# Mutations in an antibody Fv against the YeeJ Big-1 domain

The target is the Big-1 domain of the inverse autotransporter adhesin YeeJ from Escherichia coli O157:H7: ITSLEIPEGQVMVAQDVAVKAHVNDQFGNPILNESVTFSAEPPEHMTISQNIVSTDTHGIAEVTMTPERNGSYMVKASLANGSSYEKDLVVIDQ

The starting Fv, with all numbering sequential along each chain shown: VH: QVQLVQSGAEVKKPGASVKVSCKAFGYTFTSYEIHWVRQAPGQGLEWVGWINPRTGKTNYAQKFQGRVTMTRDTSISTAYMELSRLRSDDTAVYYCARDGELTGSPAIWGQGTMVTVSS VL: DIQMTQSPSSVSASVGDRVTIACRASESIRRFLNWYQQRPGKAPQLLIYAASNLQSGVPSRFSGSGSGTDFTLTINSLQPEDFATYYCQQDMRDPETFGGGTKLEIK

The two are predicted to dock like this:
């Protein structure tokens, strides 16, 4: 996994968030049909549309995450080989 | 300003139930989770569970599963915790607490409700 | 369940002292660790969230550090109002478990 794309900055409670994992080989070429496992911590407060998604022709796997509680989350995408990418997401409520 | 006000002390016999209320003031009630935490006399803090007031979703600590029910009434900005089949070791102060602005953990606490279970 | 172990269980110190309180999690909780202060007869108050962030209104003499399994609360220049019991708590997984507490007594 070469990157994990989520909105920059803060998001709102109950806001649907597109989370995209980009999977490329060492030469920058996208890897098609690679299974990506998506997770978040704390898990009890994040709804994920699908936990496992395969990459498309652009090497992208995408899920929707919906945080139900404010605070910080660690969003993670991982491959079967143990390669992973983590990114913090800050969720607020107004 | 932001404040949680709990119902008054209760004295119950073993086998009874108790329902503690927690009324919220000064913020949008549905925007933050409410946690319930108890403290037996002279003891530490014990998490009971949370309720999401927007959805009504709950999660309880395993030791209370089957005996605790958390509810809310959004029209009066009030959360409730009901504990059934009371035992003497349920004697404790029960707190409600709201999440913080930047944390999903107890930040704004009610004053506590003493529940005494005695024969 | 993630168990939280605090040490020491009690400590005596003088006004102006620097005090440290340790908290250990039974598995990695990254930075999902909070600290609370409870004065006698009062509800707990949040001091530190996410291991090191001061809650609004908390004096800067309080600080938190650590990640993974080992965490520390530090009080620099202890004041009389700091006489209280301190709890750590993890919020990475339900149940949101608390440490056993550390009672701070001022000589």

Every structure, and every gain, loss or neutral effect described here, is estimated by computation rather than measured.

1. How does light-chain R30Y, in CDR-L1, compare with the starting design? Result: The calculation rates the two about equally, so the starting Fv remains the working design. Light-chain R30 lies against target M74 and forms salt bridges with target E86 and D88. Tyrosine keeps the M74 contact but has no charge for the bridges. Light-chain R31 now pairs with target D88 and light-chain F32 meets target S72, which may compensate. Meanwhile, light-chain M92 leaves target E41, and heavy-chain E101 comes close to the similarly charged target D93.

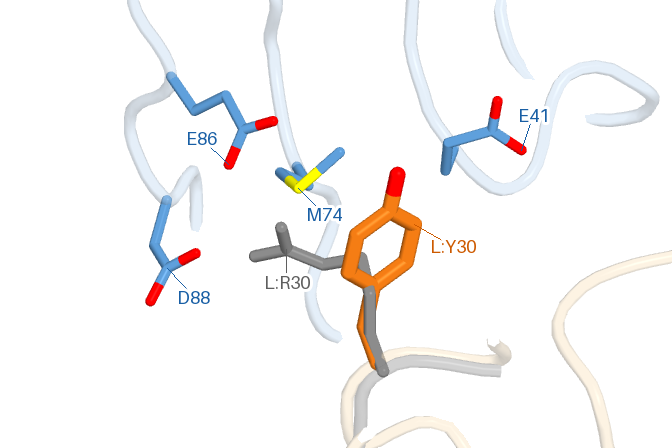
Light-chain R30Y, with the old side chain in gray, the new one in orange, and target E41, M74, E86 and D88 in blue. Dashes in these pictures mark polar contacts in a single prediction; the discussion ignores those that don't recur across predictions.

2. What does heavy-chain T103I do in CDR-H3? Result: This variant is disfavored by the calculation. Heavy-chain T103 only grazes target N70 and G71, yet with isoleucine the complex cannot be modelled reliably. The extra bulk or the missing hydroxyl could be responsible, but such faint contacts do not settle the cause.

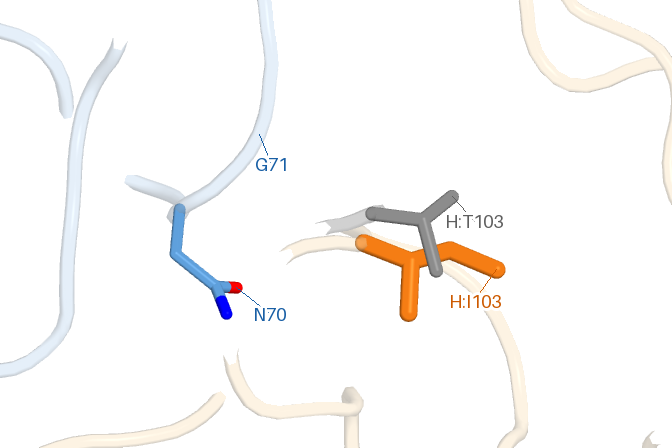
Heavy-chain T103I, shown with target N70 and G71.

3. How does heavy-chain R54N, in CDR-H2, fare? Result: The calculation strongly disfavors it. Heavy-chain R54 forms a salt bridge with E68 in a target loop. Asparagine is shorter and neutral, so it probably lacks both the reach and the charge this site needs. Its own contacts are unknown because the variant has no dependable placement on the target.

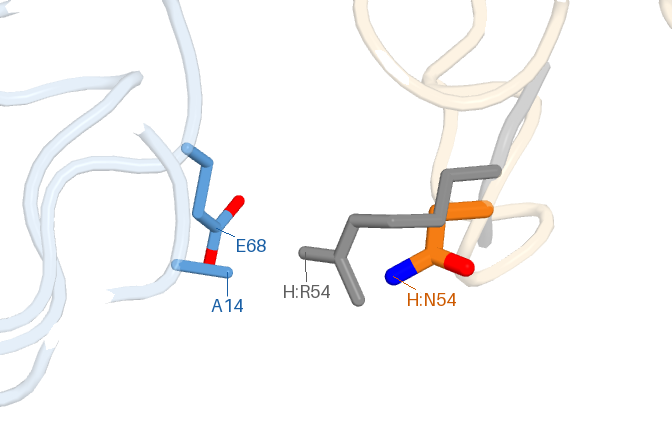
Heavy-chain R54N, shown with target A14 and E68.

4. What happens when heavy-chain T103H puts a ring at this CDR-H3 position? Result: The mutation is disfavored, and threonine stays. Its light touch on target N70 and G71 gives way to an uncertain arrangement of the complex. Histidine can form hydrogen bonds, unlike isoleucine, so polarity alone seems insufficient here. Both replacements are larger than threonine.

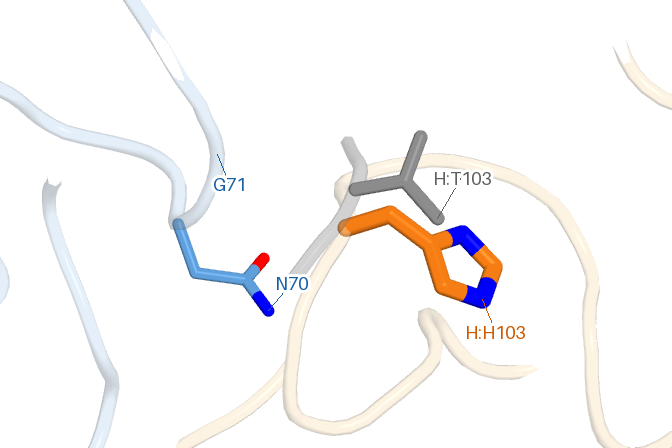
Heavy-chain T103H, with target N70 and G71 in view.

5. What is the effect of heavy-chain R54I? Result: It is disfavored by the calculation, though less severely than asparagine. A hydrocarbon side chain cannot reproduce arginine's salt bridge to target E68, which again points to the lost charge. Neither replacement yields a trustworthy structure, so contacts cannot explain why isoleucine costs less.

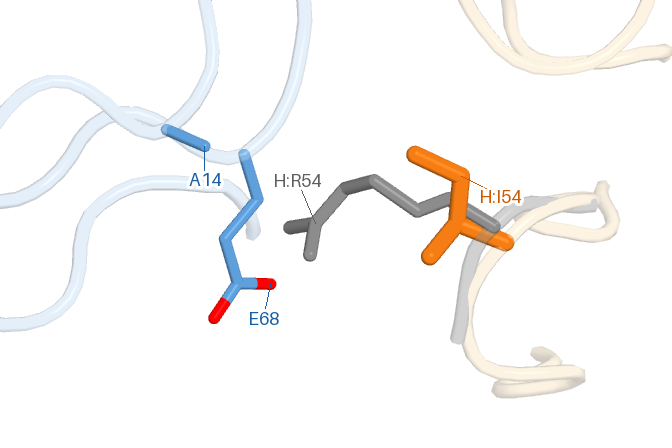
Heavy-chain R54I, with target A14 and E68 in view.

6. How does the calculation treat heavy-chain E33N, in CDR-H1? Result: The variant is strongly disfavored. Heavy-chain E33 hydrogen-bonds to target H45 and also rests against target R69, forming a salt bridge with it. Asparagine removes the charge and shortens the side chain, plausibly disturbing both partnerships, although the new model is too uncertain to show this.

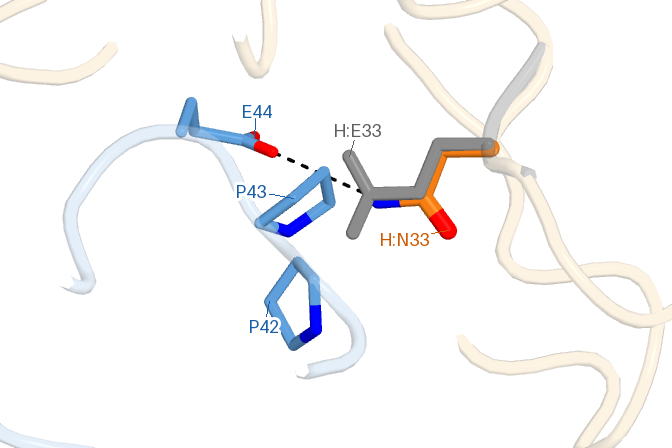
Heavy-chain E33N, with the old binder laid onto the new pose and target P42, P43 and E44 drawn.

7. What follows from light-chain R30V? Result: The calculation disfavors it, and no reliable bound arrangement emerges. Valine cannot form arginine's salt bridges to target E86 and D88, but neither can the tolerated tyrosine. The difference may be reach: arginine and tyrosine both extend to M74 on a target strand, whereas short, branched valine may not.

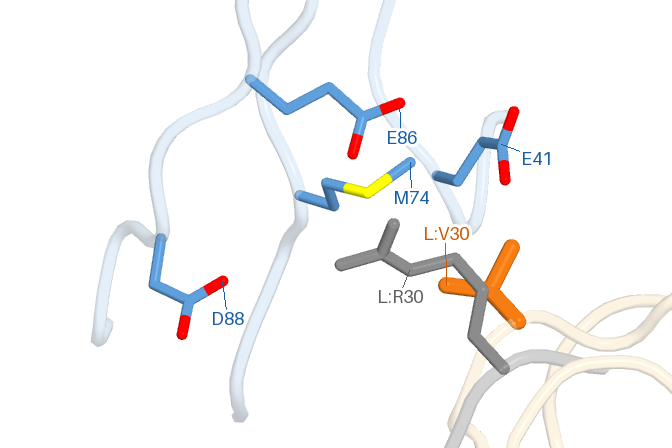
Light-chain R30V, shown with target E41, M74, E86 and D88.

8. Where does heavy-chain T103N stand against the working design? Result: It is disfavored. Asparagine is polar and fairly close to threonine in size, yet its position relative to target N70 and G71 cannot be established. Since hydrophobic, aromatic and small polar replacements all fare worse, threonine may help shape CDR-H3 in a way its sparse target contacts do not reveal.

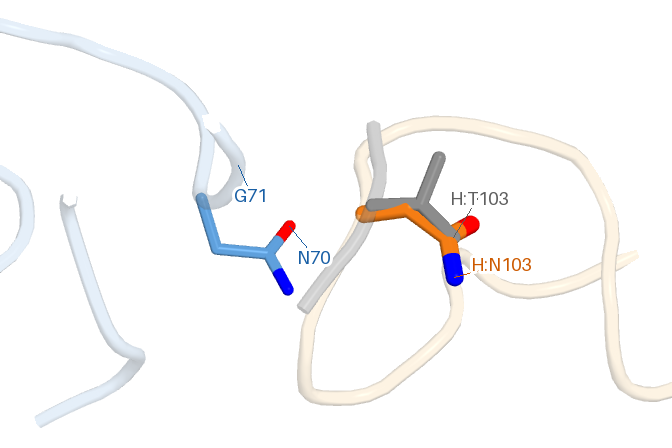
Heavy-chain T103N, drawn with target N70 and G71.

9. What does heavy-chain S31K change in CDR-H1? Result: This mutation is favored by the calculation and enters the working design. Serine only brushes target D93 and Q94, while the longer lysine rests against D93. A positive side chain plausibly suits this acidic end of the domain, although no salt bridge appears at this stage. Light-chain F32 also gains contact with target Y73.

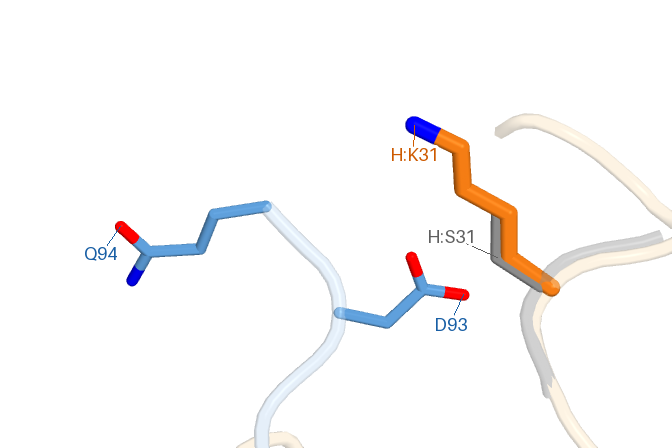
Heavy-chain S31K, shown with target D93 and Q94.

10. How does heavy-chain D99E, in CDR-H3, affect the design? Result: The calculation favors it, and it is carried forward with heavy-chain S31K. In the preceding model, aspartate scarcely reaches target R69 and N70. Glutamate keeps the charge and adds a methylene, settling against both residues and hydrogen-bonding to the N70 backbone, so reach is a likely reason for the gain. Other contacts shift too. Target R69 exchanges its packing and salt bridge with heavy-chain E33 for the same interactions with light-chain D91. Heavy-chain W50 meets target E44, while heavy-chain N52 loses its hydrogen bond to the target E68 backbone.

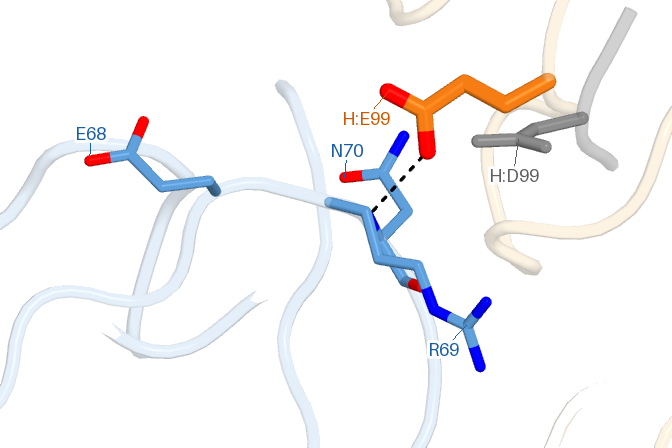
Heavy-chain D99E, shown with target E68, R69 and N70.

11. What happens with heavy-chain R54V in this background? Result: Valine is disfavored, so arginine stays. The salt bridge to target E68 disappears, and valine finds no consistent partner. Heavy-chain K31 gains contacts with target Q94 and heavy-chain E33 touches target R69 again, but heavy-chain W50, E99 and E101 lose contacts with target E44, R69 and N70, respectively. As with asparagine and isoleucine, the result suggests a need for a long, positive side chain.

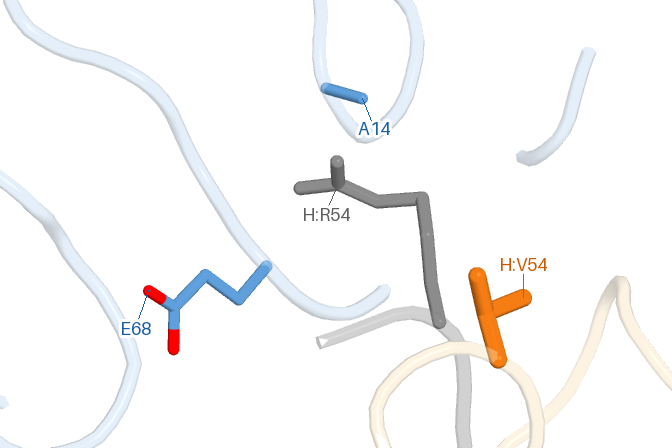
Heavy-chain R54V, drawn with target A14 and E68.

12. How does heavy-chain G104L, in CDR-H3, turn out? Result: It is strongly disfavored by the calculation. The glycine backbone hydrogen-bonds directly to the backbone of target N70. Leucine may crowd this close approach or prevent a loop conformation that glycine allows, though the variant cannot be placed well enough to tell which.

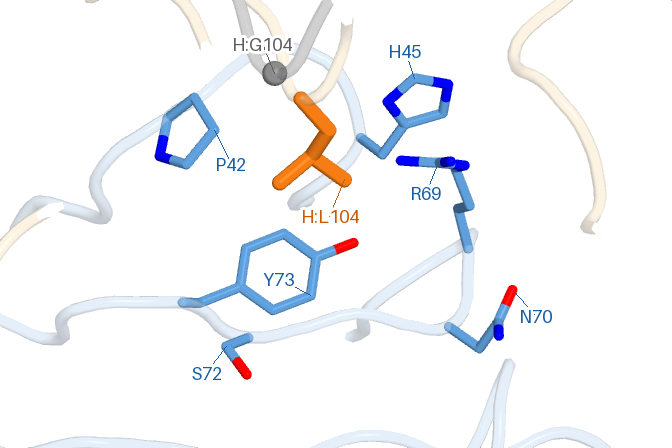
Heavy-chain G104L, with the old binder laid onto the new pose and target P42, H45, R69, N70, S72 and Y73 drawn.

13. What is the effect of heavy-chain K31S, which restores the original residue? Result: The calculation shows no clear preference, and the working design keeps lysine. Serine makes only glancing contact with target D93, but heavy-chain Y32 gains a hydrogen bond to that residue and heavy-chain E33 rests against target R69. These contacts may offset the loss, and lysine's earlier advantage seems to matter less once heavy-chain E99 is present.

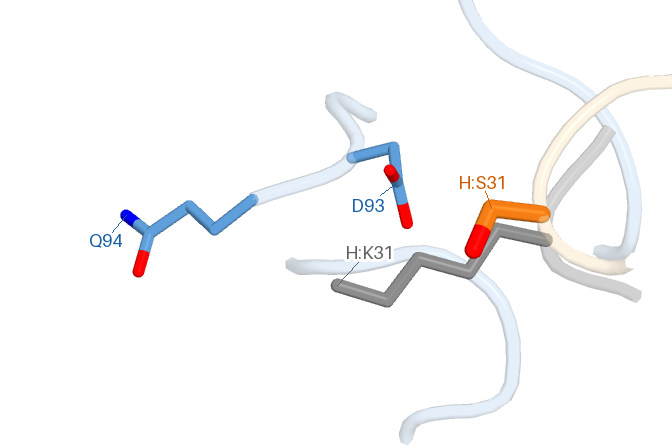
Heavy-chain K31S, drawn with target D93 and Q94.

14. How does heavy-chain E101N, in CDR-H3, compare with the working design? Result: It is favored by the calculation and is kept. Glutamate takes part through a backbone hydrogen bond to target N70. Asparagine instead bonds to the backbone of target D93, using both its own backbone and its side chain. Removing a negative charge near that aspartate may also ease repulsion. Heavy-chain Y32 gains a hydrogen bond to target D93 and heavy-chain E33 contacts target R69, while heavy-chain K31 no longer packs against target D93.

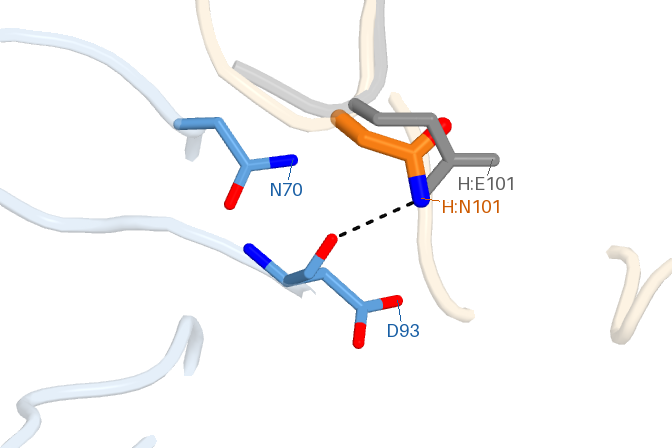
Heavy-chain E101N, shown with target N70 and D93.

The best design overall carries heavy-chain S31K+D99E+E101N. The calculation strongly favors it over the start, and its predicted interface is moderately confident.

Its sequence is: VH: QVQLVQSGAEVKKPGASVKVSCKAFGYTFTKYEIHWVRQAPGQGLEWVGWINPRTGKTNYAQKFQGRVTMTRDTSISTAYMELSRLRSDDTAVYYCAREGNLTGSPAIWGQGTMVTVSS VL: DIQMTQSPSSVSASVGDRVTIACRASESIRRFLNWYQQRPGKAPQLLIYAASNLQSGVPSRFSGSGSGTDFTLTINSLQPEDFATYYCQQDMRDPETFGGGTKLEIK

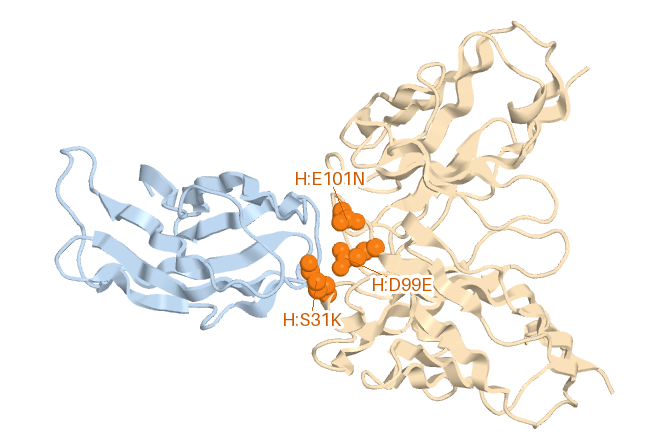
The whole final complex, with the target in pale blue, the binder in pale orange and the side chains of heavy-chain S31K+D99E+E101N as orange spheres.

For this target, the predictions favor a binder that closely engages the loop holding E68, R69 and N70. Target E68 calls for a long, positive partner, heavy-chain R54. Target R69 suits acidic neighbors: light-chain D91 and E96 form salt bridges with it, and heavy-chain E33 and E99 lie against it. Glutamate is preferred to aspartate at heavy-chain position 99, where it also reaches target N70, a residue held by the backbones of heavy-chain G100 and G104.

Around this center, the predictions favor neutral, hydrogen-bonding heavy-chain N101 beside target D93. Heavy-chain Y32 adds a hydrogen bond there and heavy-chain K31 a salt bridge, although serine does about as well as lysine in one background. Heavy-chain E33 and W50 hydrogen-bond to target H45, and light-chain R93 pairs with target E41, though the latter two binder residues are untested. Light-chain position 30 appears to need a side chain that reaches target M74, such as arginine or tyrosine.

The changes to avoid, according to the predictions, are shorter neutral residues in place of heavy-chain R54 or E33, bulk at heavy-chain G104, valine at light-chain position 30, and isoleucine, histidine or asparagine in place of heavy-chain T103, however little that threonine touches the target.